# A Helical Minibinder on a Basic, Loop-Lined Face of a Bacterial Ferredoxin

## The site

The chosen face of this target poses a mixed chemical problem. Arginines and a lysine crowd its edges and invite acidic partners. Between them lie small greasy side chains that offer little to grip, and beside these runs a glycine-containing loop whose backbone can hydrogen-bond. A binder must satisfy charge, grease and exposed backbone at once.

The target is a ferredoxin family protein from Bacteria; ferredoxins typically carry electrons on iron–sulfur clusters.

Target sequence: MTARKVPRERIPWHPSVEIAKCTGCRVCYEFCQHGVYEWDETAGRPVVARPLNCLVGCSGCQPRCPAGAVSFPDVAEIAALIREIRRELTEGDQAANSRPNRRA

The binder is a 79-residue helical minibinder.

Starting binder sequence: SPEFSFEEIAKVLDSPSFLEDLEDIFAQNDGPDPKVLRKIAREAKAEGKSAKELIELFRKELGPELFEAFWNMIEQRLQ

Predicted structure:
């Protein structure tokens, strides 16, 4: 009984990197298996290039950053957001089932 | 790095609100029904397995990527 997937673009789950703390060690870029990061060779820093590739709930790169530069949202708040969006989508489908009027 | 006991992990898995959060996260990631993790924990307890052995059973069931999401959620509940 898996719940309906919410559109990924509505889920704000991805790393944030505080560049001022970053030491350029490449660990986050090399750890991630989802292609979230690219490496900016000029700046010597990661870029969160594909935030929507981040697996929802995964924060594996965070404890691996020796500078503490990587942060994530609260995973329980994200789970609650997913439930709320699913409820809205379900209620929207039910409202569309009423006697709708066309637009001119 | 915290080391959680078998009993602490199992108690979190028995929480209905935790299971609800797992269902939402696993659905987004095409993961299994999270009730399978409760089954794994109950069987591991009956067999006298350690917390370390239990964690490895979860890792095998979920694979490395989904395990990272699961373990983030466990740590949040226990820290």
């Amino acid at each position: 009984m898996t719940a309906r997937k919410v559109p990924r673009e509505r889920i704000p789950w991805h790393p944030s990197v505080e560049i001022a703390k970053c030491t350029g060690c490449r660990v986050c870029y090399e750890f991630c298996q989802h292609g979230v990061y690219e490496w900016d060779e000029t700046a010597g820093r990661p870029v969160v290039a594909r935030p929507l590739n981040c697996l929802v709930g995964c924060s594996g790169c965070q404890p691996r950053c020796p500078a503490g530069a990587v942060s994530f949202p609260d995973v329980a708040e994200i789970a609650a957001l997913i439930r709320e969006i699913r409820r809205e989508l379900t209620e929207g489908d039910q409202a569309a089932n009423s006697r709708p009027n066309r637009r001119a | 790095s915290p080391e959680f006991s078998f009993e602490e992990i199992a108690k979190v898995l028995d929480s209905p609100s935790f299971l609800e959060d797992l269902e939402d996260i696993f659905a987004q990631n095409d993961g299994p029904d999270p009730k399978v993790l409760r089954k794994i924990a109950r069987e591991a307890k009956a067999e006298g397995k350690s917390a370390k052995e239990l964690i490895e059973l979860f890792r095998k069931e979920l694979g490395p990527e989904l395990f990272e999401a699961f373990w983030n959620m466990i740590e949040q509940r226990l820290q």

Two binder helices make the contact. Helix 2 lies over the target's Ala79, Ile82, Arg83 and Arg86 and reaches Lys5 and Val56. Helix 5 runs along the target loop from Leu55 to Gly60 and reaches Val75. The structures and the outcomes below are all computed, not measured, so every binding effect is a prediction.

## Helix 5 over the glycine loop, helix 2 beside it

The first candidate carries two changes in binder helix 5, Leu66Ile and Ala69Gln. Leu66 has only a marginal contact with target Leu55, while Ala69 sits against target Gly57. The pair is predicted to be deleterious, and the starting design remains the incumbent. Gln69 does gain a hydrogen bond to the backbone of target Val56, but binder Asn72 loses its bond to the Gly57 backbone, and Gln76 loses those to Asp74 and the Ala76 backbone. The new polar contact may not repay these losses; the two changes cannot be separated.

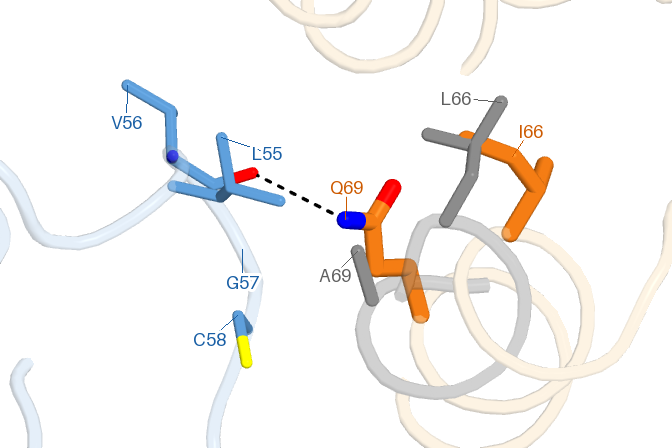
Ala69Gln and Leu66Ile near target Leu55, Val56, Gly57 and Cys58, with the old side chains gray, the new ones orange and the target's residues blue. Each close-up shows one of several predicted models, with close polar atoms joined by dashes; a bond that most other predictions lack is treated as absent in the text.

The next candidate pairs Ile25Tyr in helix 2 with Glu65Ser in helix 5. Ile25 fills a greasy spot between target Val56 and Ala79; Glu65 rests on target His34. Predicted affinity is much lower, and the incumbent stays. Yet Tyr25 touches more of the target than Ile25 did, adding Gly57, Val75 and Ile78 and a hydrogen bond to the Val75 backbone, and Ser65 hydrogen-bonds to His34. The contacts don't explain so large a drop.

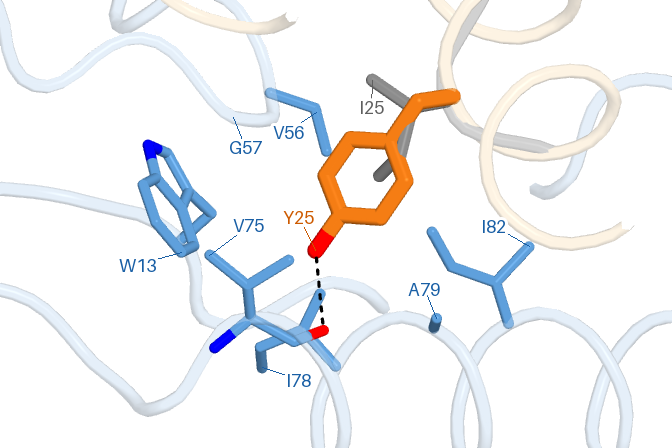
Ile25Tyr among target Trp13, Val56, Gly57, Val75, Ile78, Ala79 and Ile82.

Asn29Gln is a single change near the end of helix 2. Asn29 lies against target Leu55 and hydrogen-bonds to the backbone of Val56. This candidate is expected to be a weaker binder than the incumbent, which is kept. Gln29 retains the backbone bond but not the Leu55 contact, and on helix 5 Asn72 and Gln76 lose backbone bonds. The extra length of glutamine probably fits this spot less well.

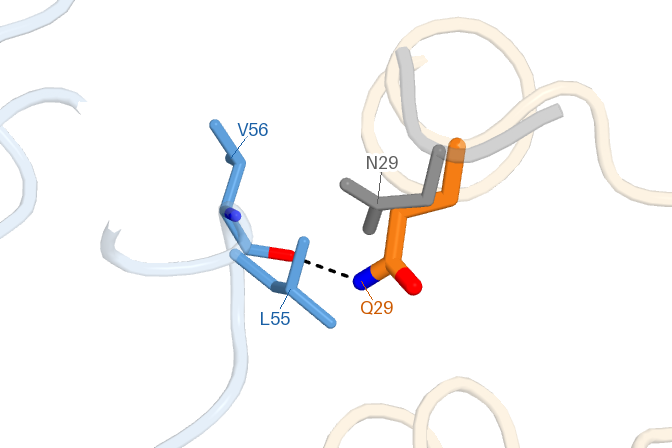
Asn29Gln beside target Leu55 and Val56.

Asn72Ser shortens a polar side chain on helix 5. Asn72 hydrogen-bonds to the backbone of target Gly57. The modelled interface improves, and the Ser72 design becomes the incumbent. Ser72 now contacts target Ser59 and hydrogen-bonds to both its side chain and its backbone. Gln76 also shifts, trading its earlier bonds for one to the Val75 backbone. A small hydroxyl-bearing residue seems to suit this polar stretch of loop.

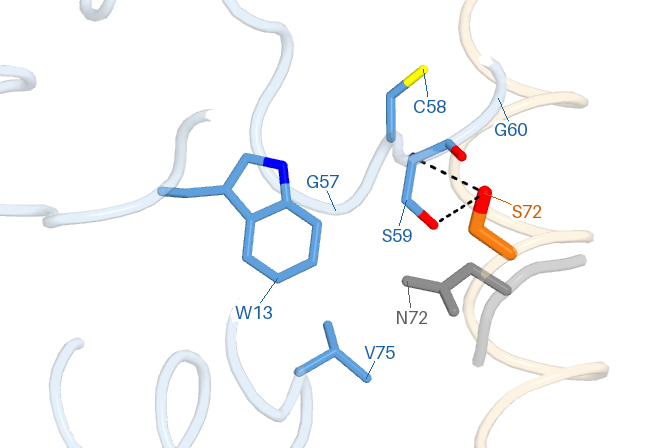
Asn72Ser near target Trp13, Gly57, Cys58, Ser59, Gly60 and Val75.

## The acidic residues and their neighbors

Now two helix 5 side chains are cut back together, Glu68Gly and Met73Ser. In the incumbent, Glu68 lies against target Phe31 and pairs with Arg64, while Met73 covers Val75. The candidate is predicted to bind far worse and is set aside. Gly68 keeps only a trace of contact with Cys58, and Ser73 only light touches on Gly57 and Val75. Losing a charge pair and a greasy contact at once is a likely cause, though the model cannot say which matters more.

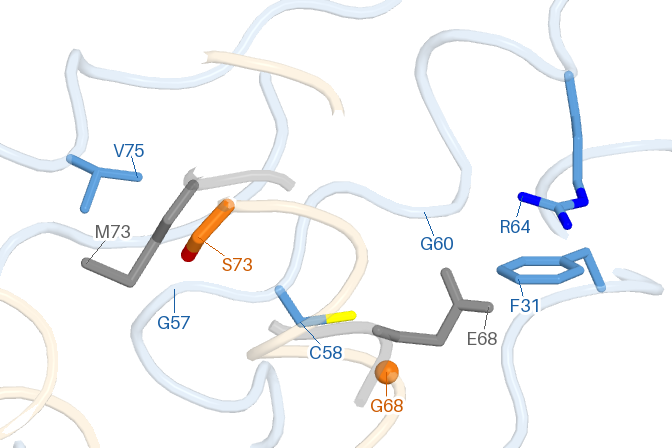
Glu68Gly and Met73Ser near target Phe31, Gly57, Cys58, Gly60, Arg64 and Val75.

Helix 2 is next, with Asp21Asn and Ala27Gly. Asp21 sits on target Ala79 and forms a salt bridge with Arg83; Ala27 has just a faint contact with Lys5. Together the changes are predicted to be neutral, so the incumbent is unchanged. Asn21 replaces the salt bridge with a hydrogen bond to Arg83 and touches Ala76 as well as Ala79. A polar side chain apparently can stand in for the charged one here, perhaps because other acids sit close to Arg83.

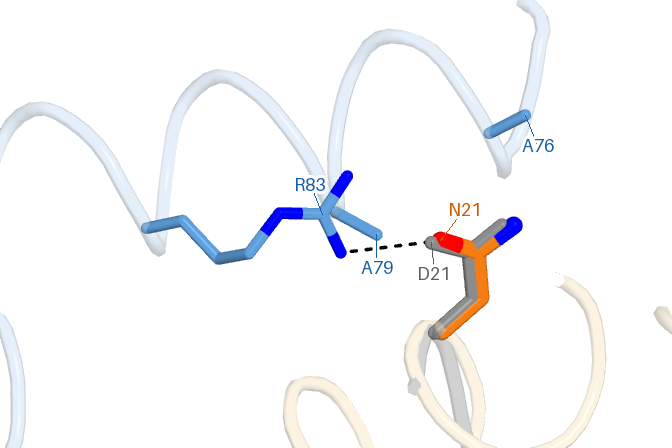
Asp21Asn with target Ala76, Ala79 and Arg83.

Asp24Ala and Glu68Met each remove an acid, one per helix. Asp24 contacts target Arg83 and forms salt bridges with Arg83 and Arg86; Glu68 touches Phe31 and pairs with Arg64. Even so, this candidate is expected to be a stronger binder, and it takes over as the incumbent. Ala24 settles against Ala79 and Ile82, and Met68 against Cys58 and Gly60. Elsewhere on helix 2, Glu23 now forms salt bridges with Arg4 and Arg86, and the backbone of Glu20 hydrogen-bonds to Arg83. Perhaps small nonpolar Ala24 suits the greasy patch while neighboring acids still serve the arginines. The credit remains shared between the two changes.

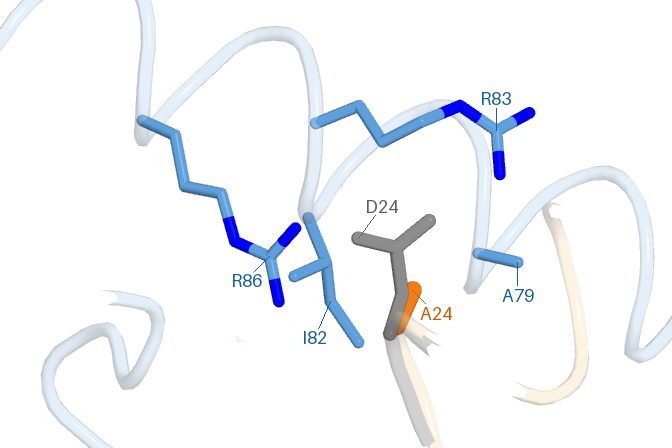
Asp24Ala with target Ala79, Ile82, Arg83 and Arg86.

At the edge of helix 5, Glu65Trp swaps a charged side chain that rests on target His34 for a large aromatic one. Predicted affinity is about the same, and the incumbent holds. Trp65 keeps His34 and adds Gln33, so the larger surface brings no predicted gain. This edge may simply contribute little.

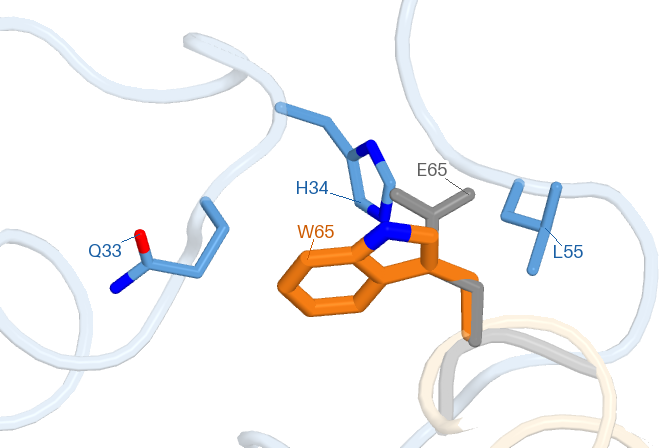
Glu65Trp near target Gln33, His34 and Leu55.

## The Lys5 corner and the ends of the helices

Gln28Gly and Ser72His arrive together. Gln28, on helix 2, touches target Lys5, Ile11 and Val56 and hydrogen-bonds to the Val6 backbone; Ser72 holds target Ser59 by hydrogen bonds. The modelled interface deteriorates sharply, and the candidate is dropped. Gly28 makes only weak contact with Ile11 and Val56, His72 only weak contact with Val75, and helix 2 loses the salt bridges from Glu20 to Arg83 and from Glu23 to Arg4. Glycine has no side chain to fill the gap, and histidine is bulkier than serine; either could be at fault.

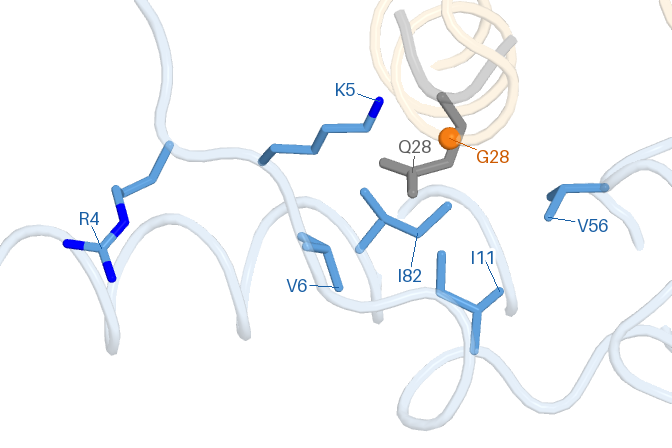
Gln28Gly near target Arg4, Lys5, Val6, Ile11, Val56 and Ile82.

Asp30Thr changes the loop just after helix 2, where Asp30 forms a salt bridge with target Lys5. The change is predicted to make no real difference, and the incumbent stands. Thr30 hydrogen-bonds to Lys5 instead, while Glu23 loses its bridge to Arg4. The Lys5 charge pair therefore looks dispensable in the model.

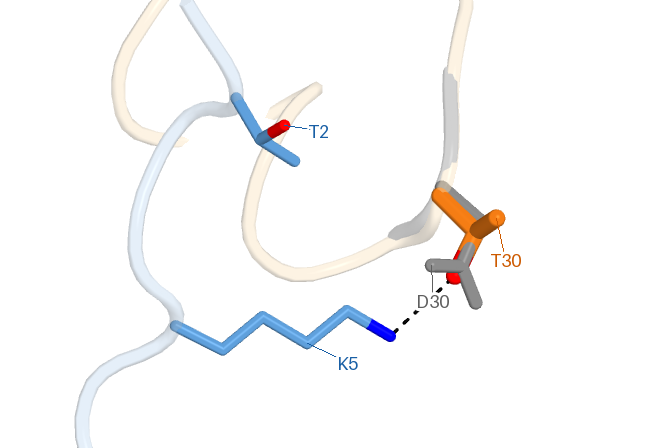
Asp30Thr with target Thr2 and Lys5.

Met68Glu restores the original acid on helix 5 in place of a methionine that lies against target Cys58 and Gly60. This candidate too is predicted to bind about as well as the incumbent, which is retained. Glu68 keeps those neighbors, adds Phe31 and regains the salt bridge to Arg64. Because either residue serves at 68, most of the gain seen when Asp24Ala and Glu68Met came together probably belongs to Ala24.

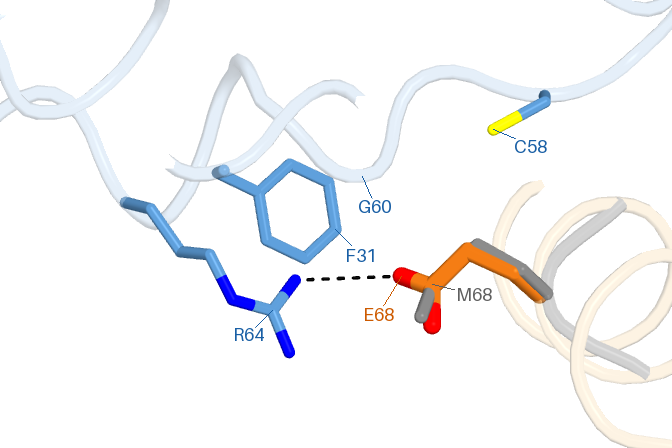
Met68Glu near target Phe31, Cys58, Gly60 and Arg64.

Two acids then go at once, in Glu23Leu and Asp30Lys. Glu23 forms salt bridges with target Arg4 and Arg86, and Asp30 with Lys5. The result is a lower predicted affinity, and the incumbent is kept. Neither new side chain holds a steady contact with the target. Leucine cannot pair with arginines, and a lysine near Lys5 sets like charges together, so both changes are plausible culprits.

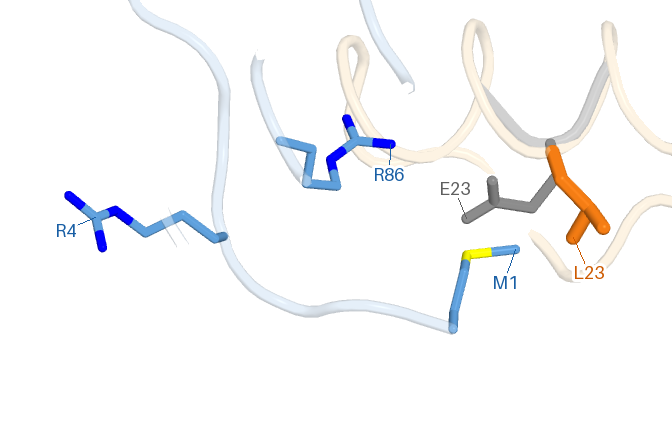
Glu23Leu near target Met1, Arg4 and Arg86.

## Both helices revisited

Ala69Leu enlarges the helix 5 residue that sits against target Gly57 and Cys58. It is predicted to be neutral, leaving the incumbent in place. Leu69 covers the same two residues, while Glu20 loses its salt bridge to Arg83 and Asn29 its contact with Leu55. More grease is tolerated here without evident benefit.

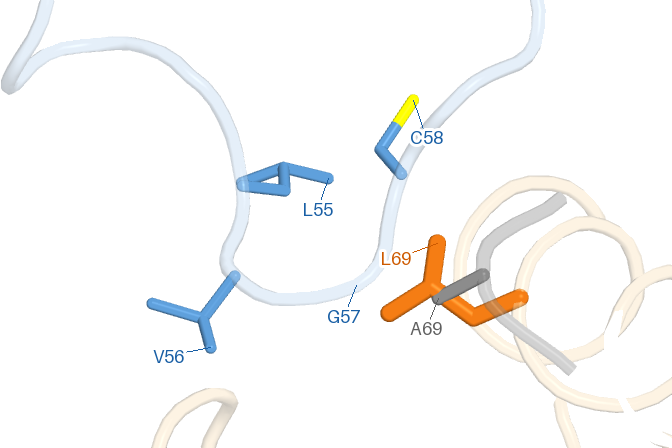
Ala69Leu with target Leu55, Val56, Gly57 and Cys58.

Gln28Val comes with Asp30Gln. Gln28 touches target Lys5, Ile11 and Val56 and bonds to the Val6 backbone; Asp30 pairs with Lys5. Little changes in the prediction, and the incumbent survives. Val28 gives up the hydrogen bond but sits against Ile11, Val56 and Ile82, and Gln30 has no steady contact. Nonpolar contact may offset the lost polar one at 28.

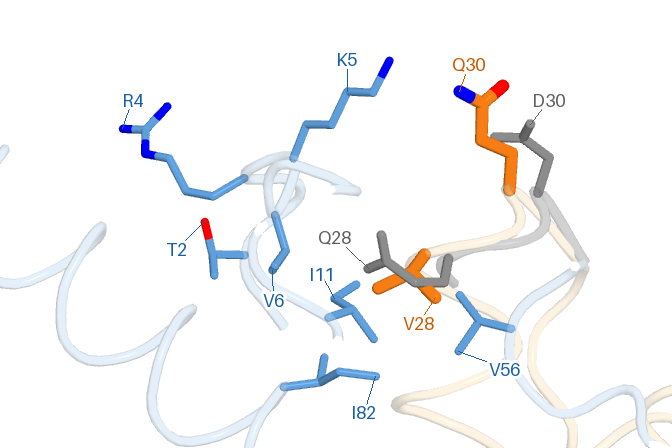
Gln28Val and Asp30Gln near target Thr2, Arg4, Lys5, Val6, Ile11, Val56 and Ile82.

Gln28Val returns, now with Ser72Thr, in place of the glutamine just described and the serine that hydrogen-bonds to target Ser59. This time the candidate is expected to be a much weaker binder, and the incumbent stays. Val28 makes the same contacts as before, but Thr72 only touches Ser59, without the hydrogen bonds, and Gln76 loses its bonds to the backbones of Pro73 and Val75. Since Val28 was tolerated alongside Gln30, suspicion falls on Thr72, whose added bulk may disturb a tight spot.

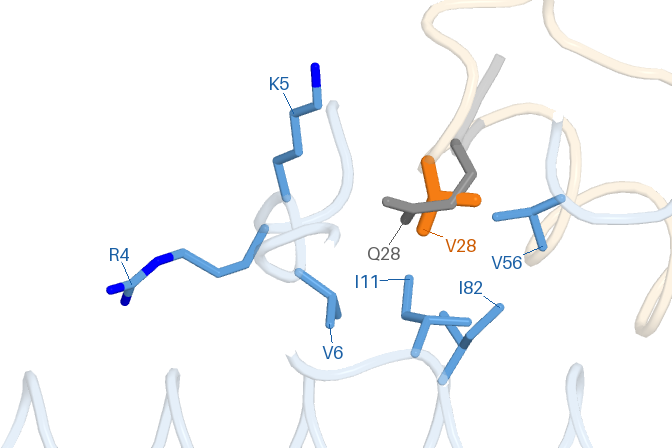
Gln28Val near target Arg4, Lys5, Val6, Ile11, Val56 and Ile82.

Glu65Asp shortens the acid that rests on target His34. Predicted binding is essentially unchanged, and the incumbent is not replaced. Asp65 still touches His34 and adds a hydrogen bond to it, again with no visible gain at this edge.

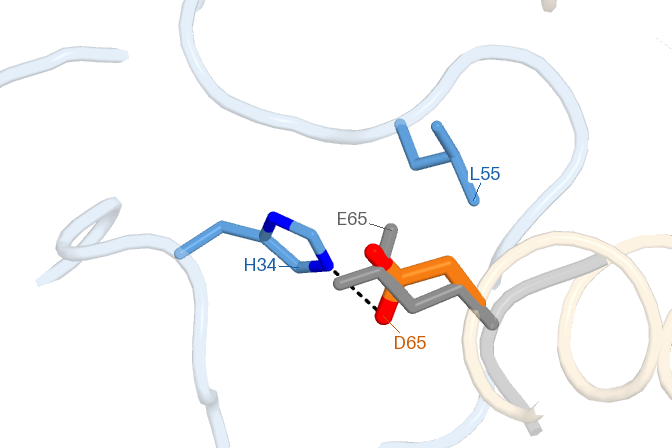
Glu65Asp with target His34 and Leu55.

## What this target wants from a binder

The best design is the incumbent with Ala24, Met68 and Ser72, predicted to bind far better than the starting design.

Final binder sequence: SPEFSFEEIAKVLDSPSFLEDLEAIFAQNDGPDPKVLRKIAREAKAEGKSAKELIELFRKELGPELFMAFWSMIEQRLQ

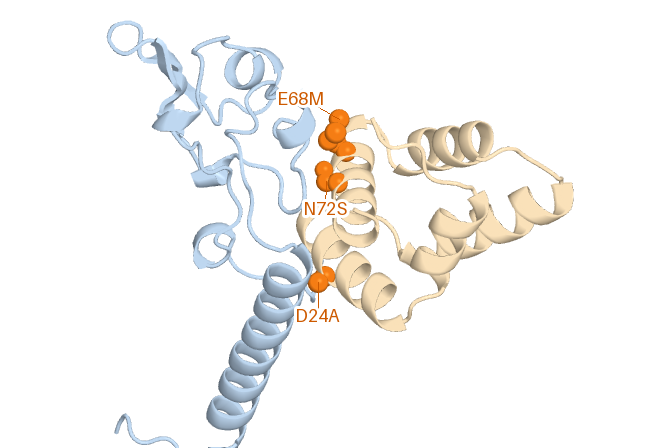
The whole final complex, with the target pale blue, the binder pale orange and the side chains that differ from the start shown as orange spheres.

On helix 2, the predictions favor a small nonpolar residue at 24, against target Ala79 and Ile82, with acids kept nearby for the arginines. Glu23 is worth keeping for Arg4 and Arg86, though its loss was tested only alongside Asp30Lys. Position 21 accepts Asp or Asn. Asn29 is favored over the longer Gln, and Ile25 is the safer choice over Tyr, which was tried only with a second change. Position 28 should keep a side chain that fills space, whether Gln or Val; Gly is a risk.

On helix 5, Ser72 is the clearest preference: it beats Asn, while His and Thr both appeared in much weaker candidates. Met73 is best kept over Val75, with the caution that Ser73 was never tested alone. Position 68 takes Met or Glu, but probably not Gly. At 69, Ala and Leu are predicted to be equivalent, and Gln is doubtful.

The edges are forgiving. Position 65 accepts Glu, Asp or Trp, and position 30 accepts Asp or Thr, and apparently Gln, though a lysine facing Lys5 is best avoided. More contacts do not guarantee a better prediction: Tyr25 gained several in a candidate that fell far behind.